Mutating a minibinder against a DUF2007 domain-containing protein

The target is a DUF2007 domain-containing protein from Betaproteobacteria.

Target sequence: MRRVYVATTPLDAYLLRDQLAHAGIDAKVFNEFARGALGDIPCDAAQPQLWVDDEDEARAESVVRDFATRRATAGSRSCRHCGEENPESFELCWNCGAGL

Starting binder, the first reference: HLSEEELEKIVEERKKIHAELAEKLMEFARKGKLSKEQKAFTREFLFAMEEVEKEKDKELVLRILEIEIRMEIELIEEIENQ

The predicted pose of the binder on its target:
């Protein structure tokens, strides 16, 4: 088996596994509840990971790349007061409360 | 084994719980109570809410919401004990 993705949250891991399954690729999720390192230990072993069979690696990497591209092009709004990133639907900055 | 109607009701209930927990995290952020990494997790939860609203597979949404809710509760408890 090969690791094809290290997720920052369980949501990313499960969304990507669902997309891999739609492509006919069976993926395993490890450390799906890895939050014990909140604040201090941002390492691969502490984060959710997706693994696939060796024969699926190339196809899985293509799916992962498309997933990451869609996330990167998802809209966000930078707060002009504190600089924090906000979802585009927000009217007030989640971090400081300033108008977006 | 849940009917489609029952599943939709549970998903909407879980979305409300997720939103309440996220609002509490935002209140902590505005009071200056979040560490840099606690802010990073909070940001991820807020962006995840946008993705959950777009997902049409209700069983997948429910599984994701239950994981997110657990993580938000644990994060809030951590903040309240620091």
């Amino acid at each position: 088996m090969r690791r094809v993705y290290v997720a920052t949250t369980p949501l990313d891991a499960y969304l990507l596994r669902d997309q891999l399954a739609h492509a006919g690729i069976d993926a395993k999720v490890f450390n799906e509840f890895a939050r014990g390192a909140l604040g201090d230990i941002p390492c691969d072993a502490a984060q959710p990971q997706l693994w696939v069979d060796d024969e699926d690696e190339a196809r899985a990497e293509s799916v992962v790349r498309d997933f990451a591209t869609r996330r990167a092009t998802a809209g966000s709004r930078s707060c002009r007061h504190c600089g924090e990133e906000n979802p585009e639907s927000f009217e007030l900055c989640w971090n400081c409360g300033a108008g977006l | 084994h849940l009917s489609e109607e029952e599943l939709e009701k549970i998903v909407e209930e879980r979305k409300k719980i997720h939103a309440e927990l996220a609002e509490k995290l935002m209140e902590f952020a505005r009071k200056g109570k979040l560490s840099k990494e606690q802010k990073a997790f909070t940001r991820e939860f807020l962006f995840a809410m946008e993705e959950v609203e777009k997902e049409k597979d209700k069983e997948l949404v429910l599984r994701i919401l239950e994981i997110e809710i657990r993580m938000e509760i644990e994060l809030i408890e951590e903040i309240e004990n620091q």

All structures and outcomes here come from computation, not from laboratory measurement.

Mutant 1. Changing the binder's E to Q at position 37 leaves predicted affinity about the same. This helix 2 residue still touches target G39, and as a neutral amide it also meets target R35. Its negative charge appears to matter little, and the starting design remains the reference.

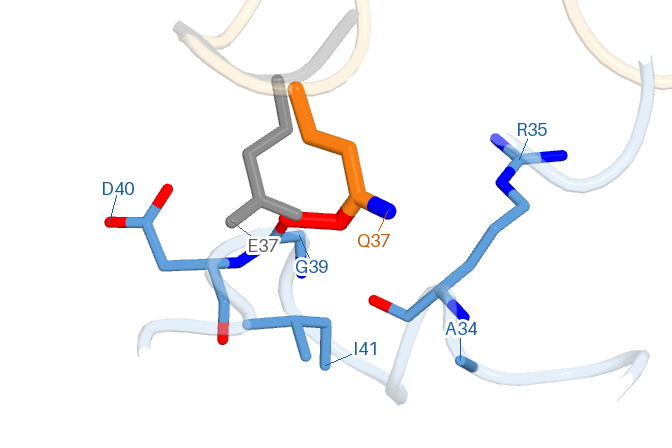
E to Q at position 37 near target R35, G39 and D40, with the old binder laid onto the new pose (old side chain gray, new one orange, target residues blue). Each close-up shows one of several predicted models, with close polar atoms joined by dashes; some don't hold up in repeat predictions, and the text doesn't count them.

Mutant 2. With E to Q at position 51, computed binding holds steady. The glutamate, on helix 2, only grazes target R71, whereas glutamine rests against it and forms a hydrogen bond. Binder E44 also gains a salt bridge to that arginine, while binder M71 loses target R35. The exchange brings no net benefit and is not kept.

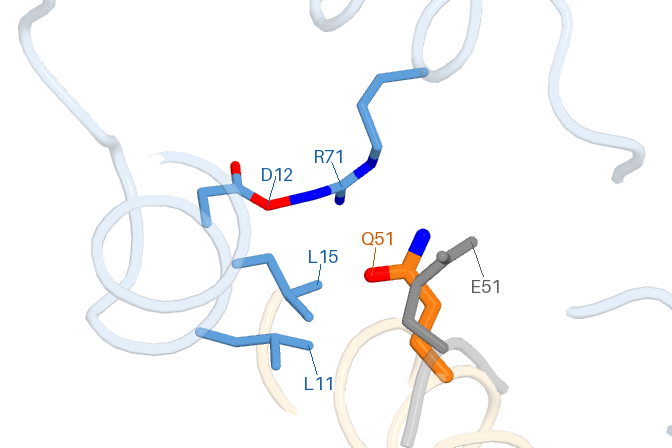
E to Q at position 51, with target L11, D12, L15 and R71.

Mutant 3. E to D at position 51 gives essentially unchanged predicted affinity. The shorter acid forms a salt bridge with target R71, as does binder E44. The pose shifts, so that target L11 meets binder F45 and loses binder A48 and I64. Gains and losses may cancel, and the reference stands.

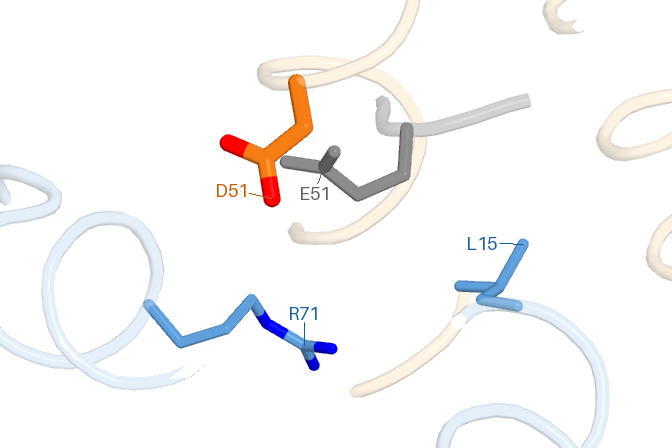
E to D at position 51, beside target L15 and R71.

Mutant 4. The mutant with M to F at position 71 is expected to bind about as well as the reference. On helix 3, the ring keeps methionine's contacts with target P10 and R35 and adds target F33. Binder E78 loses its salt bridge to target R35, perhaps offsetting the extra aromatic packing. Methionine stays.

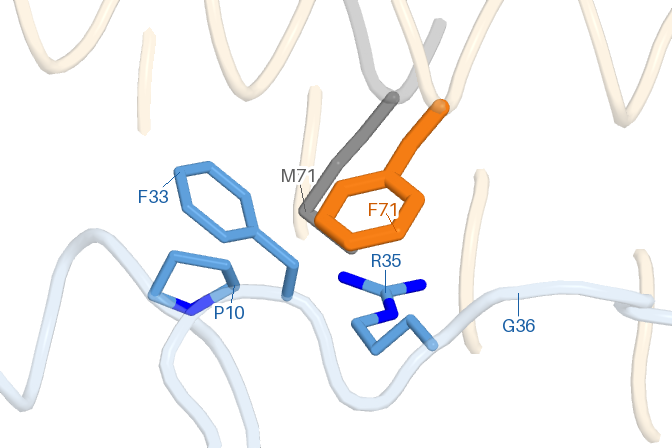
M to F at position 71, with target P10, F33 and R35.

Mutant 5. After E to A at position 51, computed binding is level with the reference. Alanine gives up the faint contact with target R71 and finds no lasting partner. Since glutamine, aspartate and alanine all behave like glutamate, this side chain seems to contribute little in the starting design, which is retained.

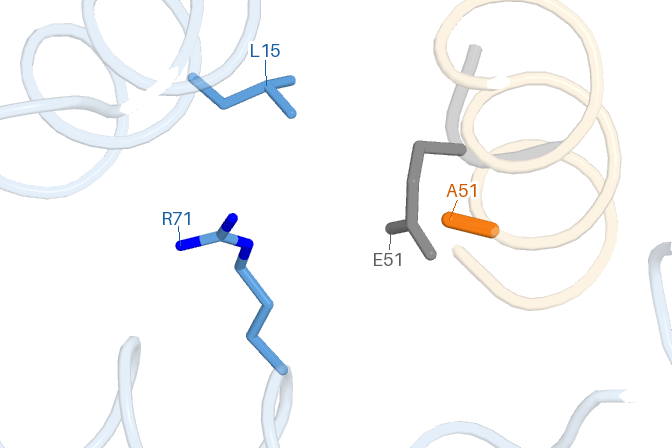
E to A at position 51, with target L15 and R71.

Mutant 6. F to L at position 41, together with E to S at position 44, makes predicted affinity much higher. Both sit on helix 2. Residue 41 trades target L38 for R35, while serine keeps the contact with target T9 and removes a negative charge from beside target D12. The pose shifts: binder F45 takes over target L11 from binder A48 and I64, and binder L60 and R63 reach target Q19 and D18, respectively. Relief of charge repulsion is a plausible cause, but this mutant alone cannot apportion the credit. It becomes the reference.

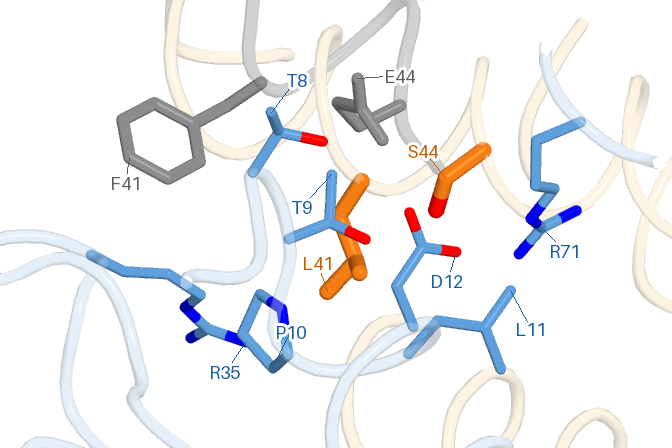
F to L at position 41 and E to S at position 44, with target T9, L11, D12 and R35.

Mutant 7. Computed binding goes down with I to E at position 17. Neither side chain makes a persistent target contact from this site on helix 1, so the interface does not explain the result. A charge in place of a hydrophobic residue may disturb the binder's own helical packing. Isoleucine is kept.

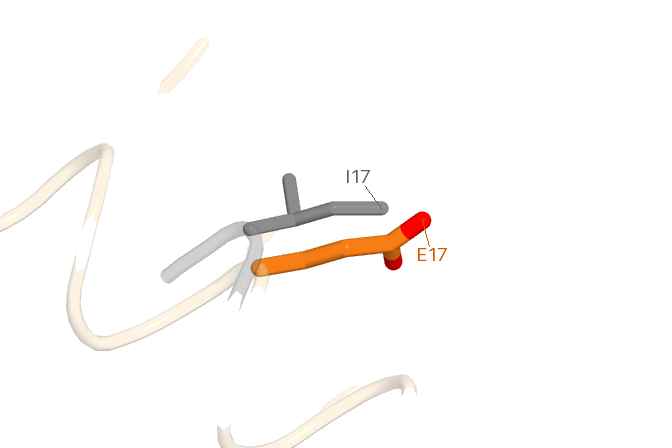
I to E at position 17, with no target residue near enough to draw.

Mutant 8. E to Y at position 51 is expected to give a much weaker binder. In the current reference, the glutamate lies against target R71 and forms a salt bridge with it; tyrosine loses both interactions and leans on target R70. Alanine is tolerated in the starting design, so either the charge matters more in the shifted pose or the bulky ring fits poorly. The mutation is dropped.

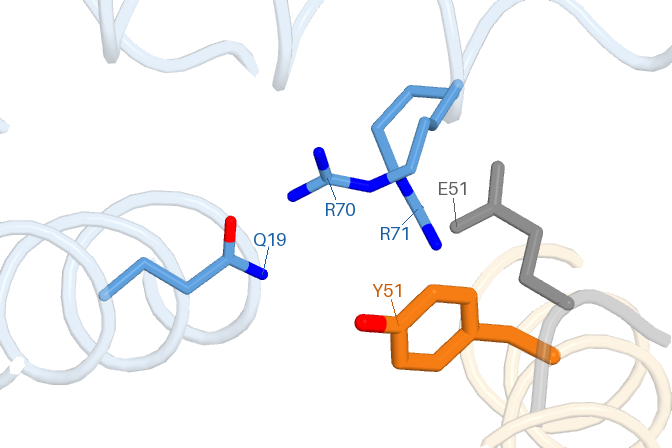
E to Y at position 51, among target Q19, R70 and R71.

Mutant 9. Predicted affinity hardly moves with E to D at position 50. Both acids touch target P87 and hydrogen-bond to target S89, so this helix 2 site apparently accepts a shorter reach. Binder K39 loses contact with target N95 at no evident cost. The reference is unchanged.

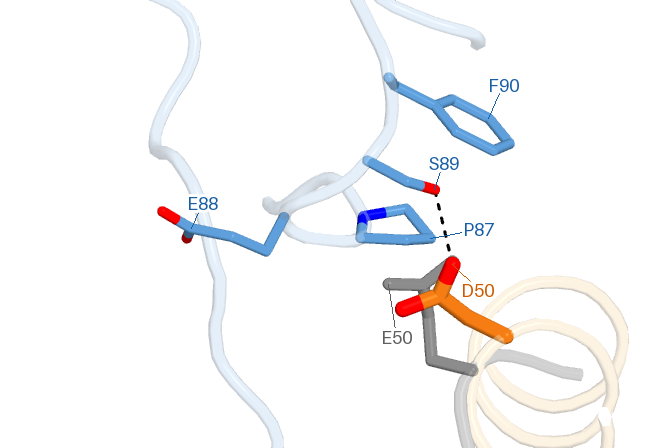
E to D at position 50, with target P87, E88, S89 and F90.

Mutant 10. With L to Y at position 41, computed binding goes down sharply. Tyrosine keeps target R35 and adds target T9, but binder S44 loses that same threonine, and binder F45 and L60 lose target L11 and Q19. The large ring may crowd its neighbors out of their contacts, which would also fit the poorer showing of the phenylalanine-bearing starting design. Leucine stays.

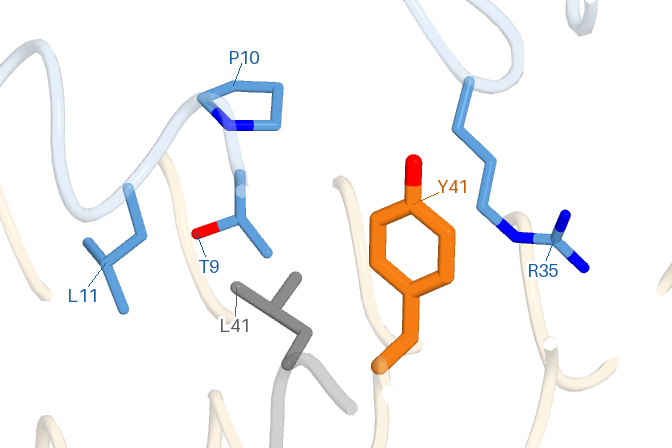
L to Y at position 41, with target T9, P10, L11 and R35.

Mutant 11. F to L at position 45 lowers predicted affinity. Leucine still meets target L11 from helix 2, but packing is lost between binder R43 and target E84, binder S44 and target T9, and binder L60 and target Q19. Side-chain shape here may influence how the wider interface seats. The reference keeps phenylalanine.

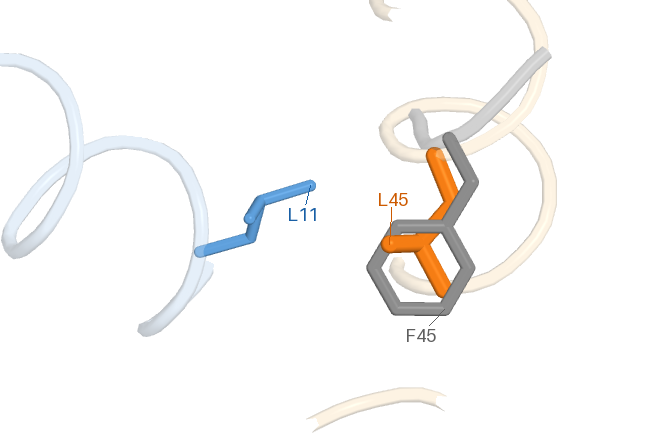
F to L at position 45, beside target L11.

Mutant 12. The mutant with L to A at position 60 is expected to be a weaker binder. Leucine on helix 3 rests on target Q19, whereas alanine has no stable target contact. The missing nonpolar bulk probably costs packing, against the target or within the binder, and the mutation is set aside.

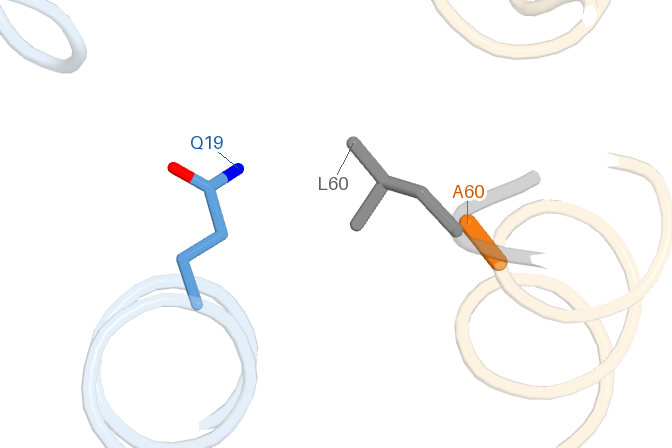
L to A at position 60, with target Q19.

Mutant 13. Predicted affinity is lower after A to M at position 29. On helix 1, methionine keeps alanine's contact with target W94 and adds target N95, while binder K39 gains a salt bridge to target E84. However, binder R30 loses its hydrogen bonds to the backbone of target C93 and W94, along with its contact with target C96. The larger side chain seems to displace interactions worth more than those it adds, so alanine remains.

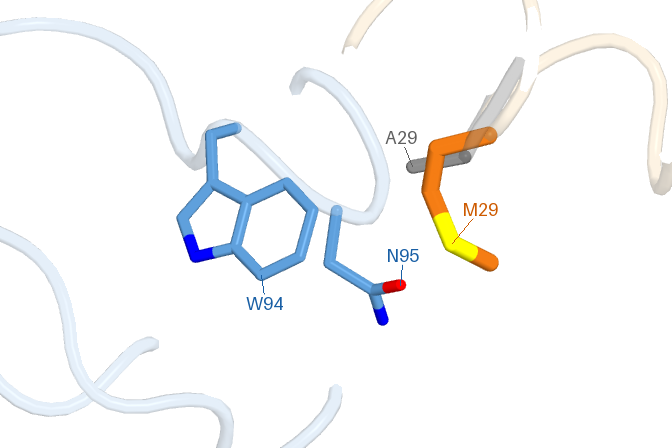
A to M at position 29, next to target W94 and N95.

Mutant 14. S to E at position 44 sends computed binding far down. The restored glutamate still touches target T9 and even forms a salt bridge with target R71, but it again puts negative charge near target D12. Repulsion plausibly outweighs the new pairing. Because binder L41 is held constant, this mutant shows that serine matters in its own right, and the reference keeps it.

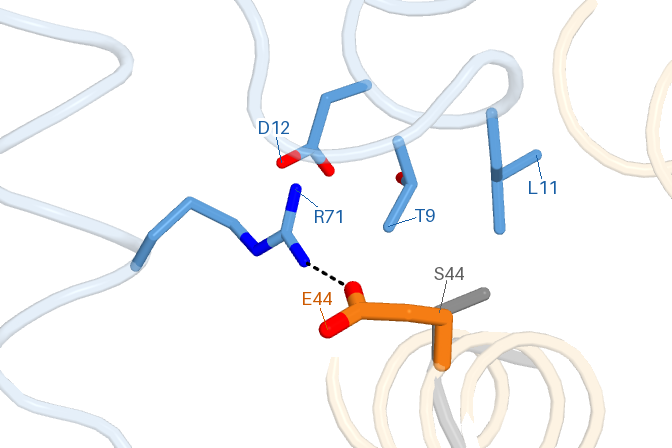
S to E at position 44, with target T9, L11, D12 and R71.

Mutant 15. L to D at position 34 is expected to make a weaker binder. This loop leucine only brushes target W94, and aspartate holds no target contact. Farther away, binder L60, R63 and I67 lose target Q19, H22 and L15, respectively. The leucine may help position the binder's helices, and it is retained.

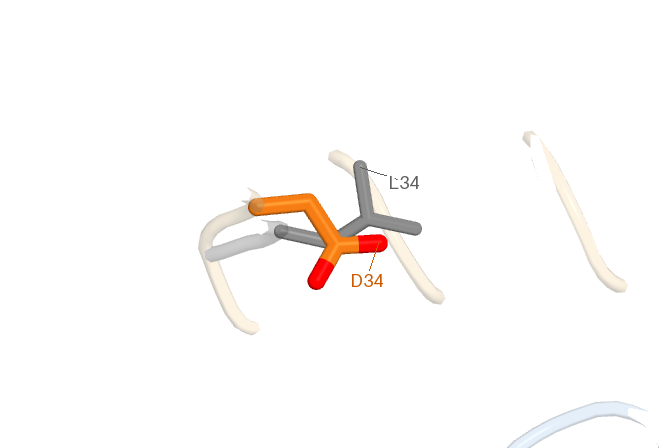
L to D at position 34, with the old binder laid onto the new pose and no target residue near enough to draw.

Mutant 16. Combining R to F at position 43 with L to V at position 60 makes predicted affinity much lower. In the reference, binder R43 on helix 2 forms a salt bridge with target E84 and lies against target W94, while binder L60 meets target Q19. The mutant cannot be placed reliably on the target, so its contacts are unknown. Phenylalanine cannot form the salt bridge, but either mutation could contribute to the loss. Neither is kept.

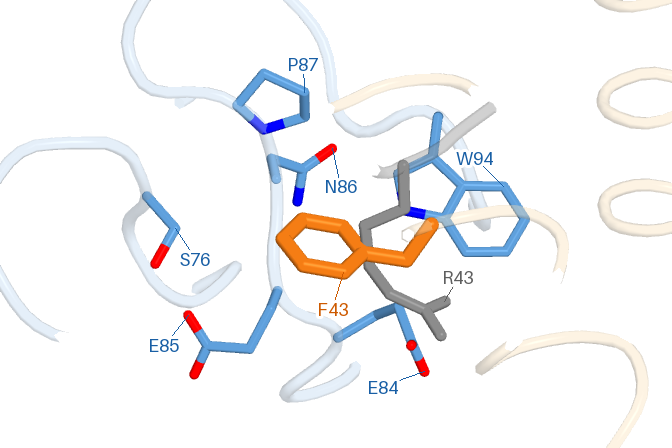
R to F at position 43, with target S76, E84, P87 and W94.

Mutant 17. With I to M at position 64, computed binding goes up. Both residues contact target L15 from helix 3, and the only change in partners is that binder K39 loses target N95, so the contacts do not explain the gain. Flexible, unbranched methionine may fit the leucine more closely. This mutant becomes the reference.

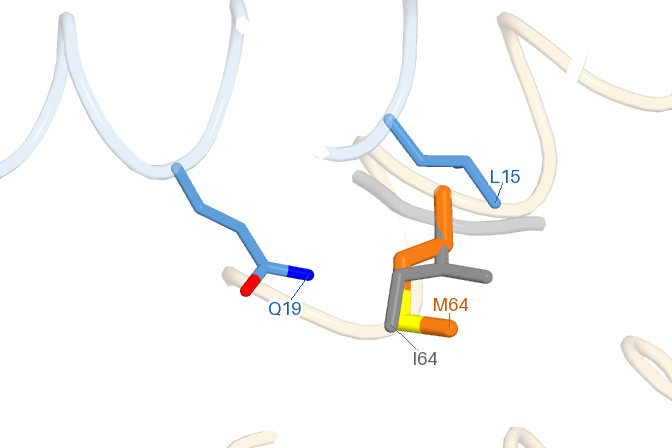
I to M at position 64, with target L15 and Q19.

Mutant 18. F to I at position 45 is expected to give a stronger binder. Isoleucine keeps the contact with target L11, while binder E50 gains a hydrogen bond to the backbone of target S89, and binder M71 and E78 reach target C43. Leucine here lowers predicted affinity, so smaller size alone is an unlikely explanation. Isoleucine's branching near the backbone may seat the helix better, although only isoleucine is tested alongside binder M64. The mutation is carried forward.

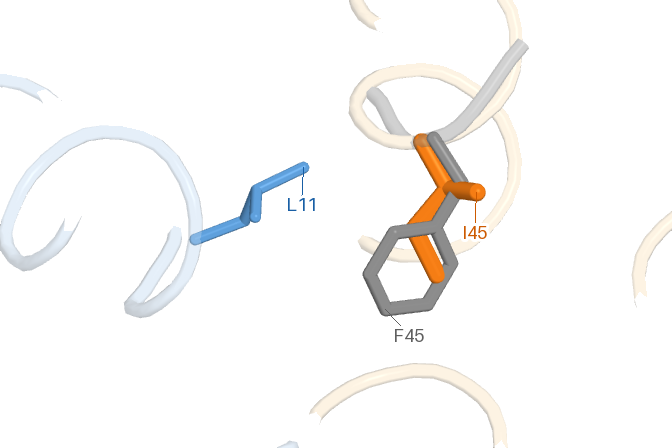
F to I at position 45, beside target L11.

The best design overall carries F to L at position 41, E to S at position 44, F to I at position 45 and I to M at position 64. Its predicted affinity is much higher than the starting binder's, and its interface is modelled with confidence.

Final sequence: HLSEEELEKIVEERKKIHAELAEKLMEFARKGKLSKEQKALTRSILFAMEEVEKEKDKELVLRMLEIEIRMEIELIEEIENQ

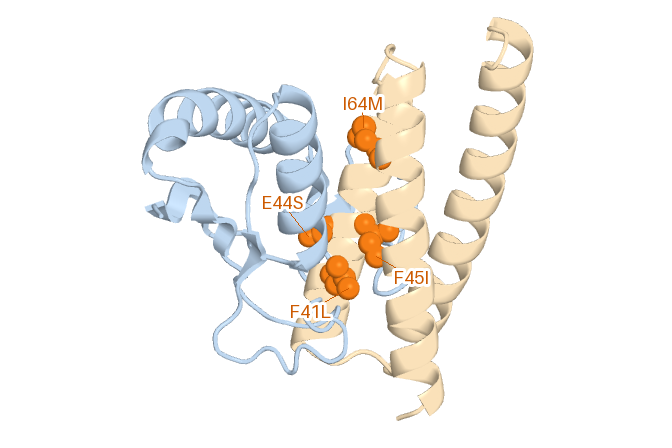
The whole final complex, with the target pale blue, the binder pale orange and side chains that differ from the start as orange spheres.

The predictions favor a binder that holds two patches of this target. At the first, binder M26, A29, R30, K39, T42, R43 and L46 surround target W94. Position 29 is best kept small, apparently leaving binder R30 free to hydrogen-bond to the target backbone, and arginine at 43 supplies a partner for target E84. Nearby, binder F47 covers target S76 and E85 to P87, and an acid of either length at position 50 hydrogen-bonds to target S89. Much of this patch is never varied, so its importance is inferred from the modelled contacts.

At the second patch, around target T9 to D18, the predictions favor small, neutral serine at binder position 44, isoleucine at 45 against target L11, and methionine at 64 against target L15. They also prefer leucine at 41, which ends up on target C43, and glutamate at 51, which ends up paired with target R70.

The predictions argue against glutamate at binder position 44 beside target D12, tyrosine at 41 or 51, leucine at 45, and phenylalanine at 43 combined with valine at 60. They also disfavor acids in place of binder I17 or L34 and trimming binder L60 to alanine, even though these hydrophobic residues lie outside the main contacts of the final interface.